Binder mutations against a putative zinc protease domain

The target is Putative ATP-dependent zinc protease domain-containing protein, from Alphaproteobacteria.

Target sequence: MPKELIVVGWMERVSLPGLGLHDIKAKVDTGARTSALHADRIETFERDGARWVRFRVQHDGTKGRVVTEHPVHDIRSIKNTSGVPEDRIVIRTDLLIAGHRWRIDLSLADRANMRSAMIVGRTALSAHNVAVHTRRVKLRQKPATPPAGRERDLS

Starting minibinder, the first template: QDEEFELEVEDENGEVIAEGSFYAEYDENDKVIFYEVDAELLMKNAKYSDEKLIAESDNVSIYVYEDDGYLWFVARDKKTGKILIRVGVELQ

Modelled complex:
């Protein structure tokens, strides 16, 4: 069944609710495969027999810095902007974007020159029927109650 | 089935220094399948020197403490004993 078309701007305000990050600026970037979050002080550790990562994110504006801990999903070779592979920590977490809740893979990158806190990449977009609108910037919406049907594929 | 908590953190003088919320969705076996935490500092340079359980239900307990210049919010799944989330907001 074709999914209803979702329209996002090339810049969006999004949330990563499981990380305590709300209303952060994200670039929607079809040139990047894996989504990325700009973070520093990235450190892995063991908790209860599982690998975890601790990292710090700087909000734009008045929110300041947020430190969060999350289970590691993967360590993945991801090409930087120069095309050189580097290993990055990947977490799997929920993204709230354009009134929708998506489970995404999110790499952690220490990118001093990022103008956006986050990049939403092709794997997150291609899992849904998405069009990127080049004239829309900062599409704001209130977080929505998650749509029923799509979360159910966890079974 | 879901739960939502409105959270307030008071210093030793009774001043509210931070607020937030925790939201969780559970499957039919009371396993957490989605959670959302929000936390916001209400005043700069706030001090907090306690460790306190600030909310709980049959399913989750939420603690607050200061460490290394951050006010940490910790939610623990009471069924498994495991930490669901640990998020700190900078006190400065």
């Amino acid at each position: 069944m074709p999914k209803e078309l979702i329209v996002v701007g090339w810049m969006e305000r999004v949330s990563l609710p499981g990380l305590g990050l709300h209303d952060i600026k994200a670039k929607v970037d079809t040139g990047a495969r894996t989504s990325a979050l700009h973070a520093d002080r990235i450190e892995t550790f063991e908790r209860d027999g599982a690998r975890w990562v601790r990292f710090r994110v700087q909000h734009d504006g008045t929110k300041g810095r947020v430190v969060t801990e999350h289970p590691v999903h993967d360590i993945r070779s991801i090409k930087n902007t120069s095309g050189v592979p580097e290993d990055r920590i990947v977490i799997r977490t929920d993204l709230l974007i354009a009134g929708h809740r998506w489970r995404i893979d999110l790499s952690l990158a220490d990118r001093a020159n990022m103008r956006s806190a986050m990049i939403v990449g092709r794997t997150a977009l291609s899992a849904h029927n998405v069009a990127v609108h080049t004239r829309r910037v900062k599409l704001r919406q209130k977080p929505a109650t998650p749509p029923a049907g799509r979360e159910r594929d966890l079974s | 089935q879901d739960e939502e908590f409105e959270l307030e953190v008071e210093d030793e003088n009774g001043e509210v220094i931070a607020e937030g919320s925790f939201y969780a969705e559970y499957d039919e076996n009371d396993k957490v399948i989605f959670y959302e935490v929000d936390a916001e500092l209400l005043m700069k340079n706030a001090k907090y020197s306690d460790e306190k359980l600030i909310a709980e239900s049959d399913n989750v307990s939420i603690y607050v403490y200061e460490d290394d210049g951050y006010l940490w919010f910790v939610a623990r799944d009471k069924k498994t004993g495991k930490i669901l989330i640990r998020v700190g907001v900078e006190l400065q």

All structures and binding outcomes here are computed predictions, not measurements.

Problem 1. Binder Gly88 makes a backbone hydrogen bond with target Val67. Would G88A be expected to disrupt binding?

Solution. Yes, predicted binding is badly disrupted, and no reliable pose emerges. There may be no room for even a methyl group where these strands meet.

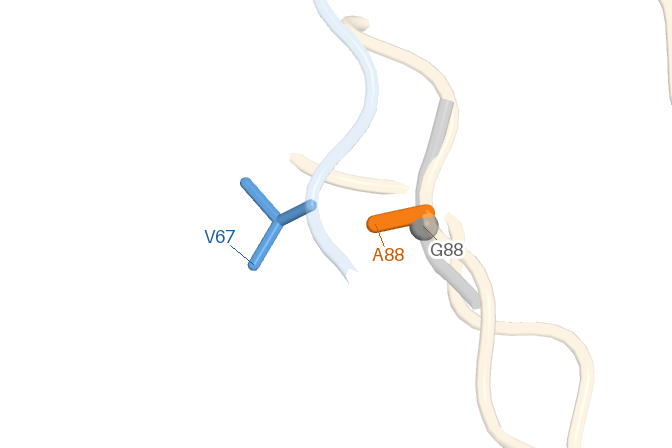
G88A overlaid on the template's pose near target Val67, with the old side chain gray, the new one orange and the target blue. Here and below, any dashes link polar atoms that lie close in one sampled model; the description keeps to bonds found in a majority of the models.

Problem 2. Binder Arg86 packs against target Glu69, forming a salt bridge and a backbone hydrogen bond, but lies near the target's positive Arg47. What does R86D do to predicted affinity?

Solution. It lowers it sharply, leaving the binder's placement uncertain. Aspartate probably turns attraction to Glu69 into repulsion.

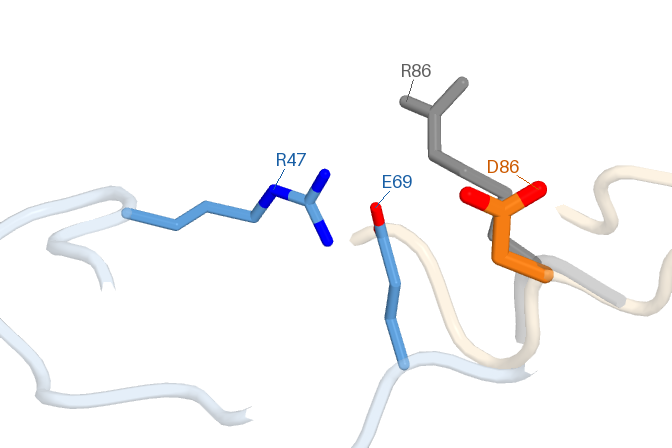
R86D overlaid on the template's pose, with target Arg47 and Glu69.

Problem 3. Binder Trp72, on a strand, rests against target Val67. Is the W72K design predicted to bind worse?

Solution. Yes, far worse, with no convincing complex. A flexible, charged lysine is likely a poor substitute for a broad ring covering a hydrophobic valine.

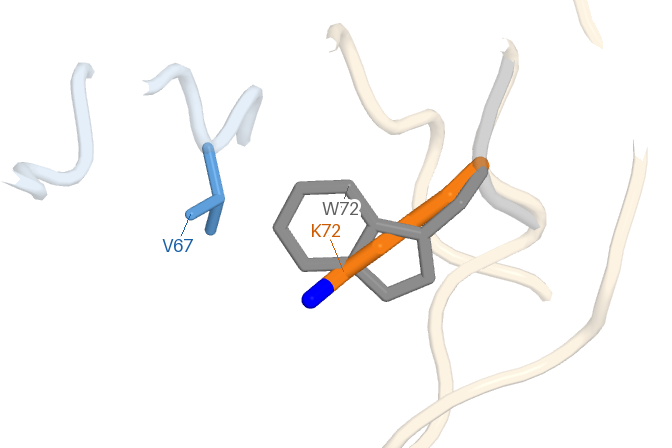
W72K overlaid on the template's pose, with target Val67.

Problem 4. Ile83, in a binder loop, leans on target Arg47. Where does I83Q stand relative to the template in predicted binding?

Solution. Behind it, and its contacts cannot be assigned with confidence. The longer, more flexible glutamine may fit less well than a compact, branched side chain.

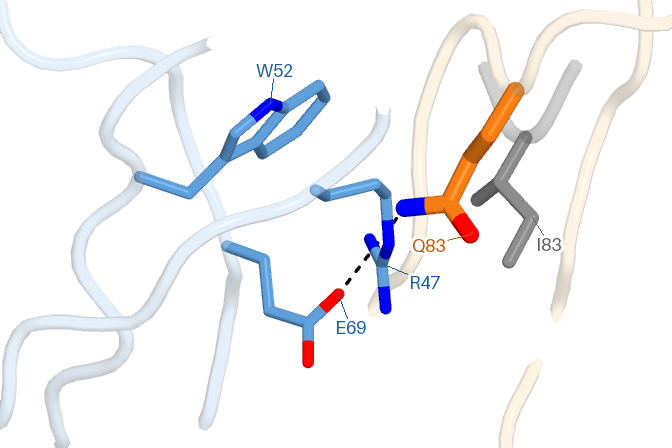
I83Q with target Arg47, Trp52 and Glu69.

Problem 5. Binder Tyr35, on a strand, lies against Gly18 in a target helix. Is Y35T bad news for modelled binding?

Solution. No, good news: predicted binding rises, and this design becomes the template. Thr35 only grazes target Pro17 and Gly18, so added contact does not explain the gain. Threonine may relieve crowding or steady the strand.

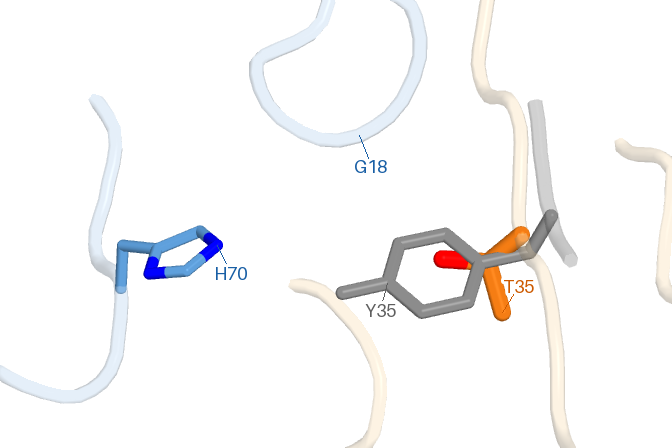
Y35T with target Gly18 and His70.

Problem 6. Binder Ile83 sits against target Arg47. Would I83T be expected to disrupt binding?

Solution. No, predicted binding looks undisturbed, and the template keeps isoleucine. The pose shifts and Thr83 meets target Trp52. Binder Ile33 gains a backbone hydrogen bond to target Arg103, while binder Arg86 and Val87 settle against target Arg47 and Leu19, respectively. Threonine branches like isoleucine, which may be why it is tolerated.

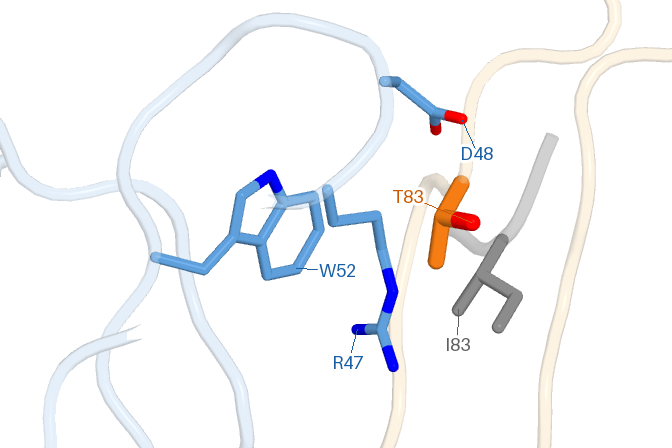
I83T with target Arg47, Asp48 and Trp52.

Problem 7. The backbone of binder Val37 hydrogen-bonds to target His22 and to the backbone of target Pro17. What does V37L do to predicted affinity?

Solution. It raises it, and V37L joins Y35T in the template. Leu37 keeps both bonds, while binder Arg86 loses its backbone bond to target Glu69. These contacts do not account for the improvement.

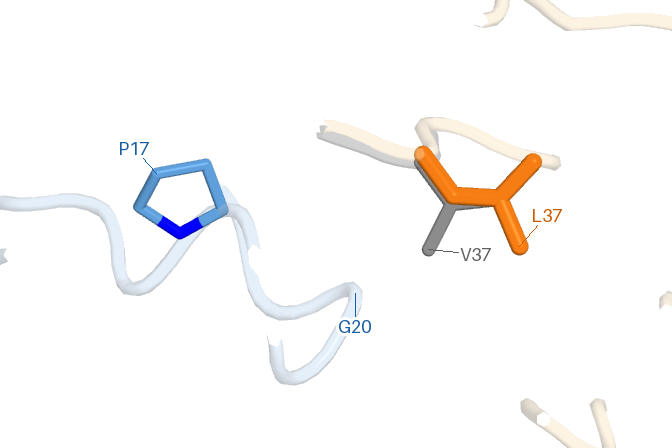
V37L with target Pro17 and Gly20.

Problem 8. Binder Phe34 nestles against target Pro17, Asp94 and Arg101. Is the F34Q design predicted to bind worse?

Solution. Yes, much worse. Gln34 merely brushes Asp94. Target Arg101 switches its salt bridge from binder Glu25 to binder Glu36, which leaves target His22. The phenyl ring probably supplies a flat surface for proline and arginine that glutamine cannot match.

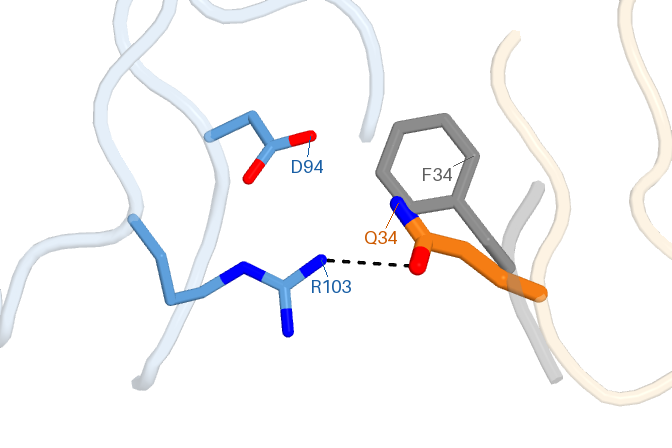
F34Q with target Asp94 and Arg103, the template overlaid on the new pose.

Problem 9. In the current template, binder Arg86 packs and forms a salt bridge with target Glu69, near target Arg47 and Arg54. Where does R86D stand in predicted binding?

Solution. Far behind the template, without a dependable pose. Two nearby arginines might seem to welcome an acid, but the charge of Glu69 apparently matters more.

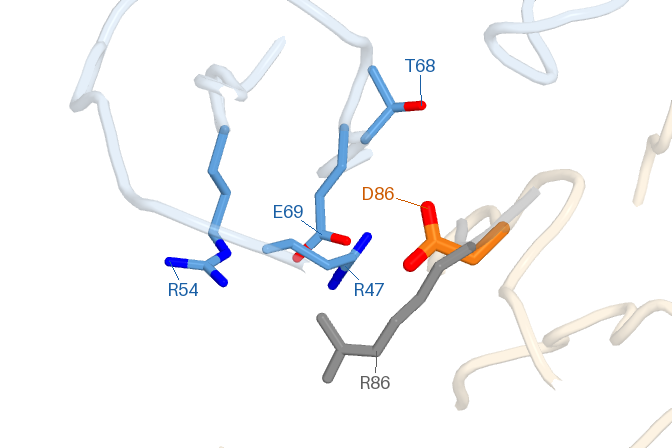
R86D overlaid on the template's pose, with target Arg47, Arg54 and Glu69.

Problem 10. Binder Arg86 faces that same mix of target charges, Glu69, Arg47 and Arg54. Is R86K bad news for modelled binding?

Solution. No, predicted binding improves, and R86K enters the template. Lys86 keeps the packing and salt bridge with Glu69, restores the backbone bond, and is clear of Arg54, though still near Arg47. Binder Tyr70, Trp72 and Ile83 gain contact with target Arg65, Glu69 and Trp52, respectively. The smaller charged group may preserve the attraction with less repulsion.

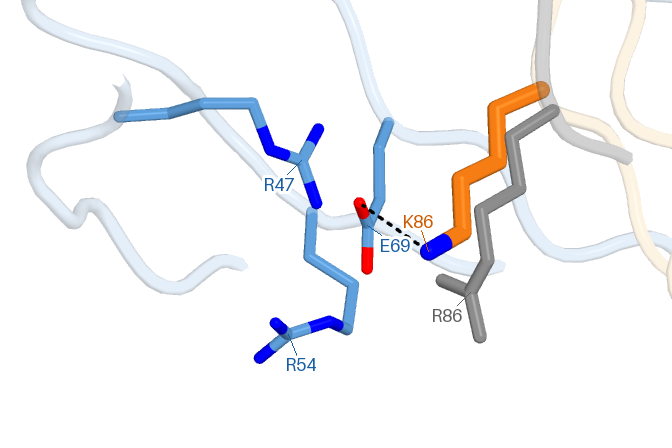
R86K with target Arg47, Arg54 and Glu69.

Problem 11. With Lys86 now on its strand, binder Gly88 pairs with the backbone of target Val67. Would G88A be expected to disrupt binding here?

Solution. Yes, predicted binding is severely disrupted, and the binder finds no clear seat. The same result on two templates suggests a need for glycine's small size or backbone freedom.

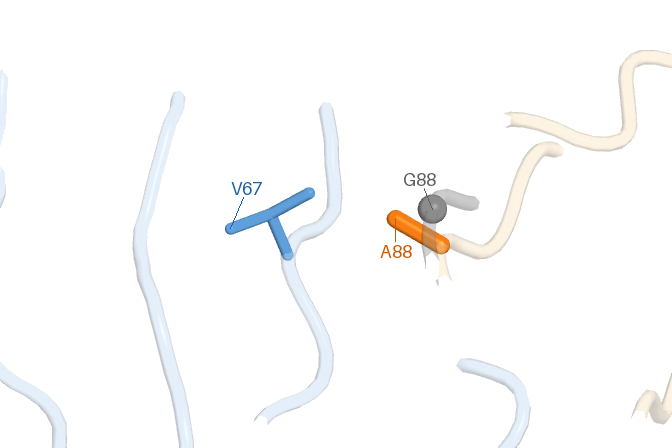
G88A overlaid on the template's pose, with target Val67.

Problem 12. Binder Glu25, on a strand, forms a salt bridge with target Arg101. What does E25R do to predicted affinity?

Solution. It lowers it. Arg25 instead hydrogen-bonds to the backbone of target Ala148, which probably does not repay the lost charge pair.

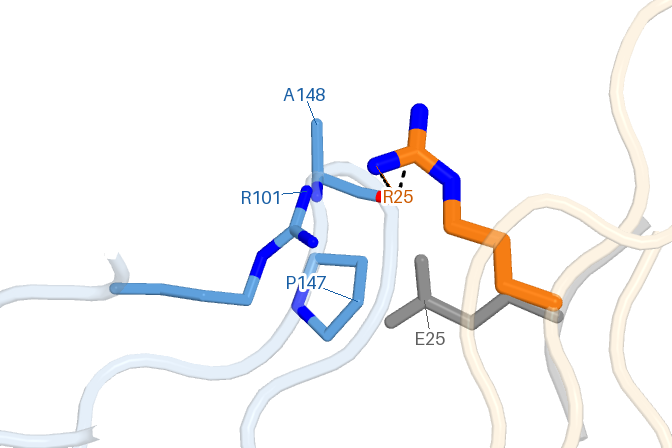
E25R with target Arg101, Pro147 and Ala148.

Problem 13. Binder Glu36 presses against target Pro17 and His22. Is the E36V design predicted to bind worse?

Solution. Yes, far worse, and the modelled arrangement is unreliable. Valine generally suits strands, but it may lack the reach and polarity needed beside His22.

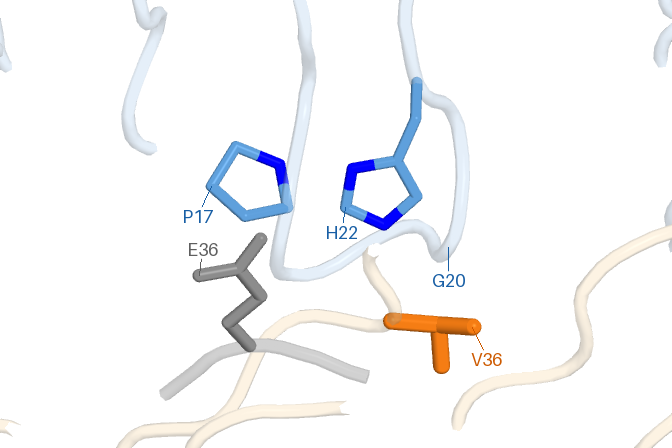
E36V overlaid on the template's pose, with target Pro17, Gly20 and His22.

Problem 14. Binder Trp72 now contacts both Val67 and Glu69 of the target. Where does W72Y stand relative to the template in predicted binding?

Solution. Far behind. Tyr72 scarcely reaches Val67. Binder Ile83 loses target Arg47 and Trp52, and binder Lys86 trades its backbone bond with Glu69 for one to target Thr68. Binder Tyr23 picks up target Pro146. Aromatic character alone seems insufficient; tryptophan's larger surface may hold this region in place.

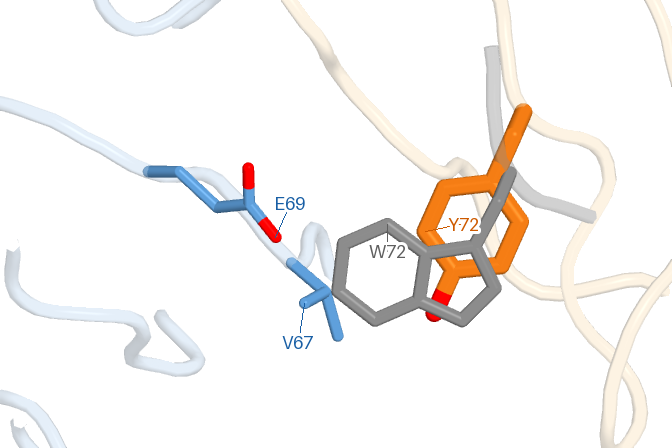
W72Y with target Val67 and Glu69.

Problem 15. Binder Lys86, near target Arg47, engages target Glu69 through packing, a salt bridge and a backbone bond. Is K86F bad news for modelled binding?

Solution. Yes, predicted binding suffers greatly, and no trustworthy pose remains. Phenylalanine cannot form the salt bridge, and its rigid ring likely sits poorly among charged neighbours.

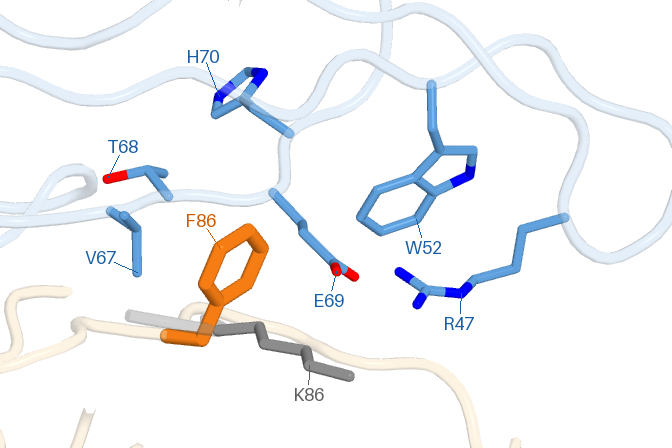
K86F overlaid on the template's pose, with target residues including Arg47, Trp52 and Glu69.

Problem 16. Binder Glu90 packs against target Arg65 and pairs with its backbone, while the carboxylate adds a salt bridge and a hydrogen bond. Would E90I be expected to disrupt binding?

Solution. Yes, predicted binding weakens. Ile90 keeps the packing and backbone pairing, so the cost probably comes from losing the carboxylate's interactions.

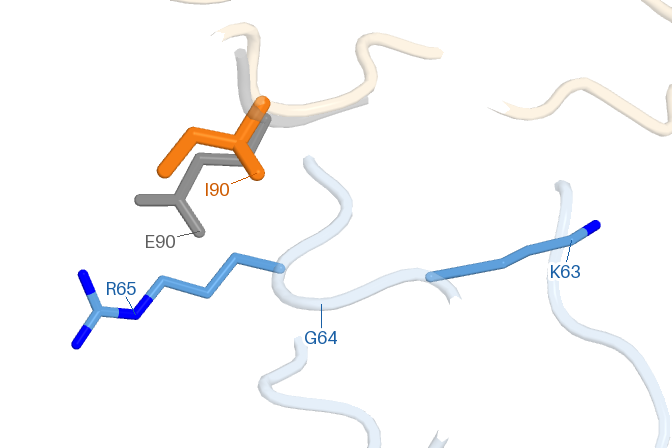
E90I with target Lys63, Gly64 and Arg65.

The best design overall is Y35T/V37L/R86K, predicted to bind far better than the start, with a confidently modelled interface.

Final sequence: QDEEFELEVEDENGEVIAEGSFYAEYDENDKVIFTELDAELLMKNAKYSDEKLIAESDNVSIYVYEDDGYLWFVARDKKTGKILIKVGVELQ

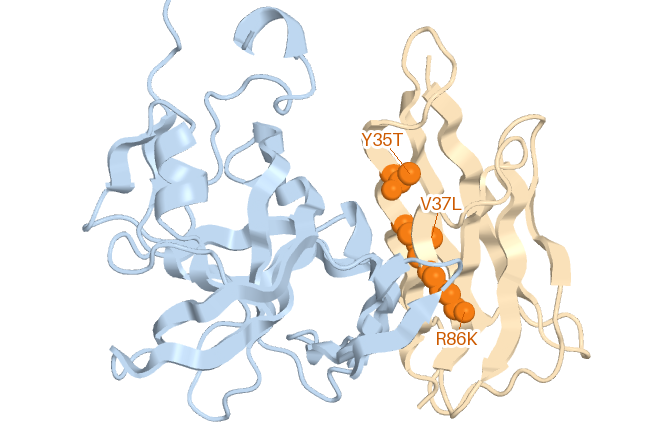
The final complex, with the target pale blue, the binder pale orange and the Y35T/V37L/R86K side chains as orange spheres.

The predictions favor a binder that meets this target mainly through two strands. One pairs with the backbone of target Arg65, Val67 and Glu69. It does best with a positive side chain at binder position 86, lysine ahead of arginine, along with glycine at 88 and glutamate at 90. Nearby, the predictions favor tryptophan at 72 to cover target Val67, and compact, branched isoleucine or threonine at 83.

The other strand lies along the target from Pro17 to His22. Here the favored binder residues are phenylalanine at 34, threonine over bulky tyrosine at 35, glutamate at 36 and leucine over valine at 37, with binder Glu25 answering the charge of target Arg101. The predictions argue against adding a side chain at 88, replacing the rings at 34 or 72 with smaller or more polar groups, reversing the charge at 25 or 86, placing glutamine at 83, and making 36, 86 or 90 hydrophobic.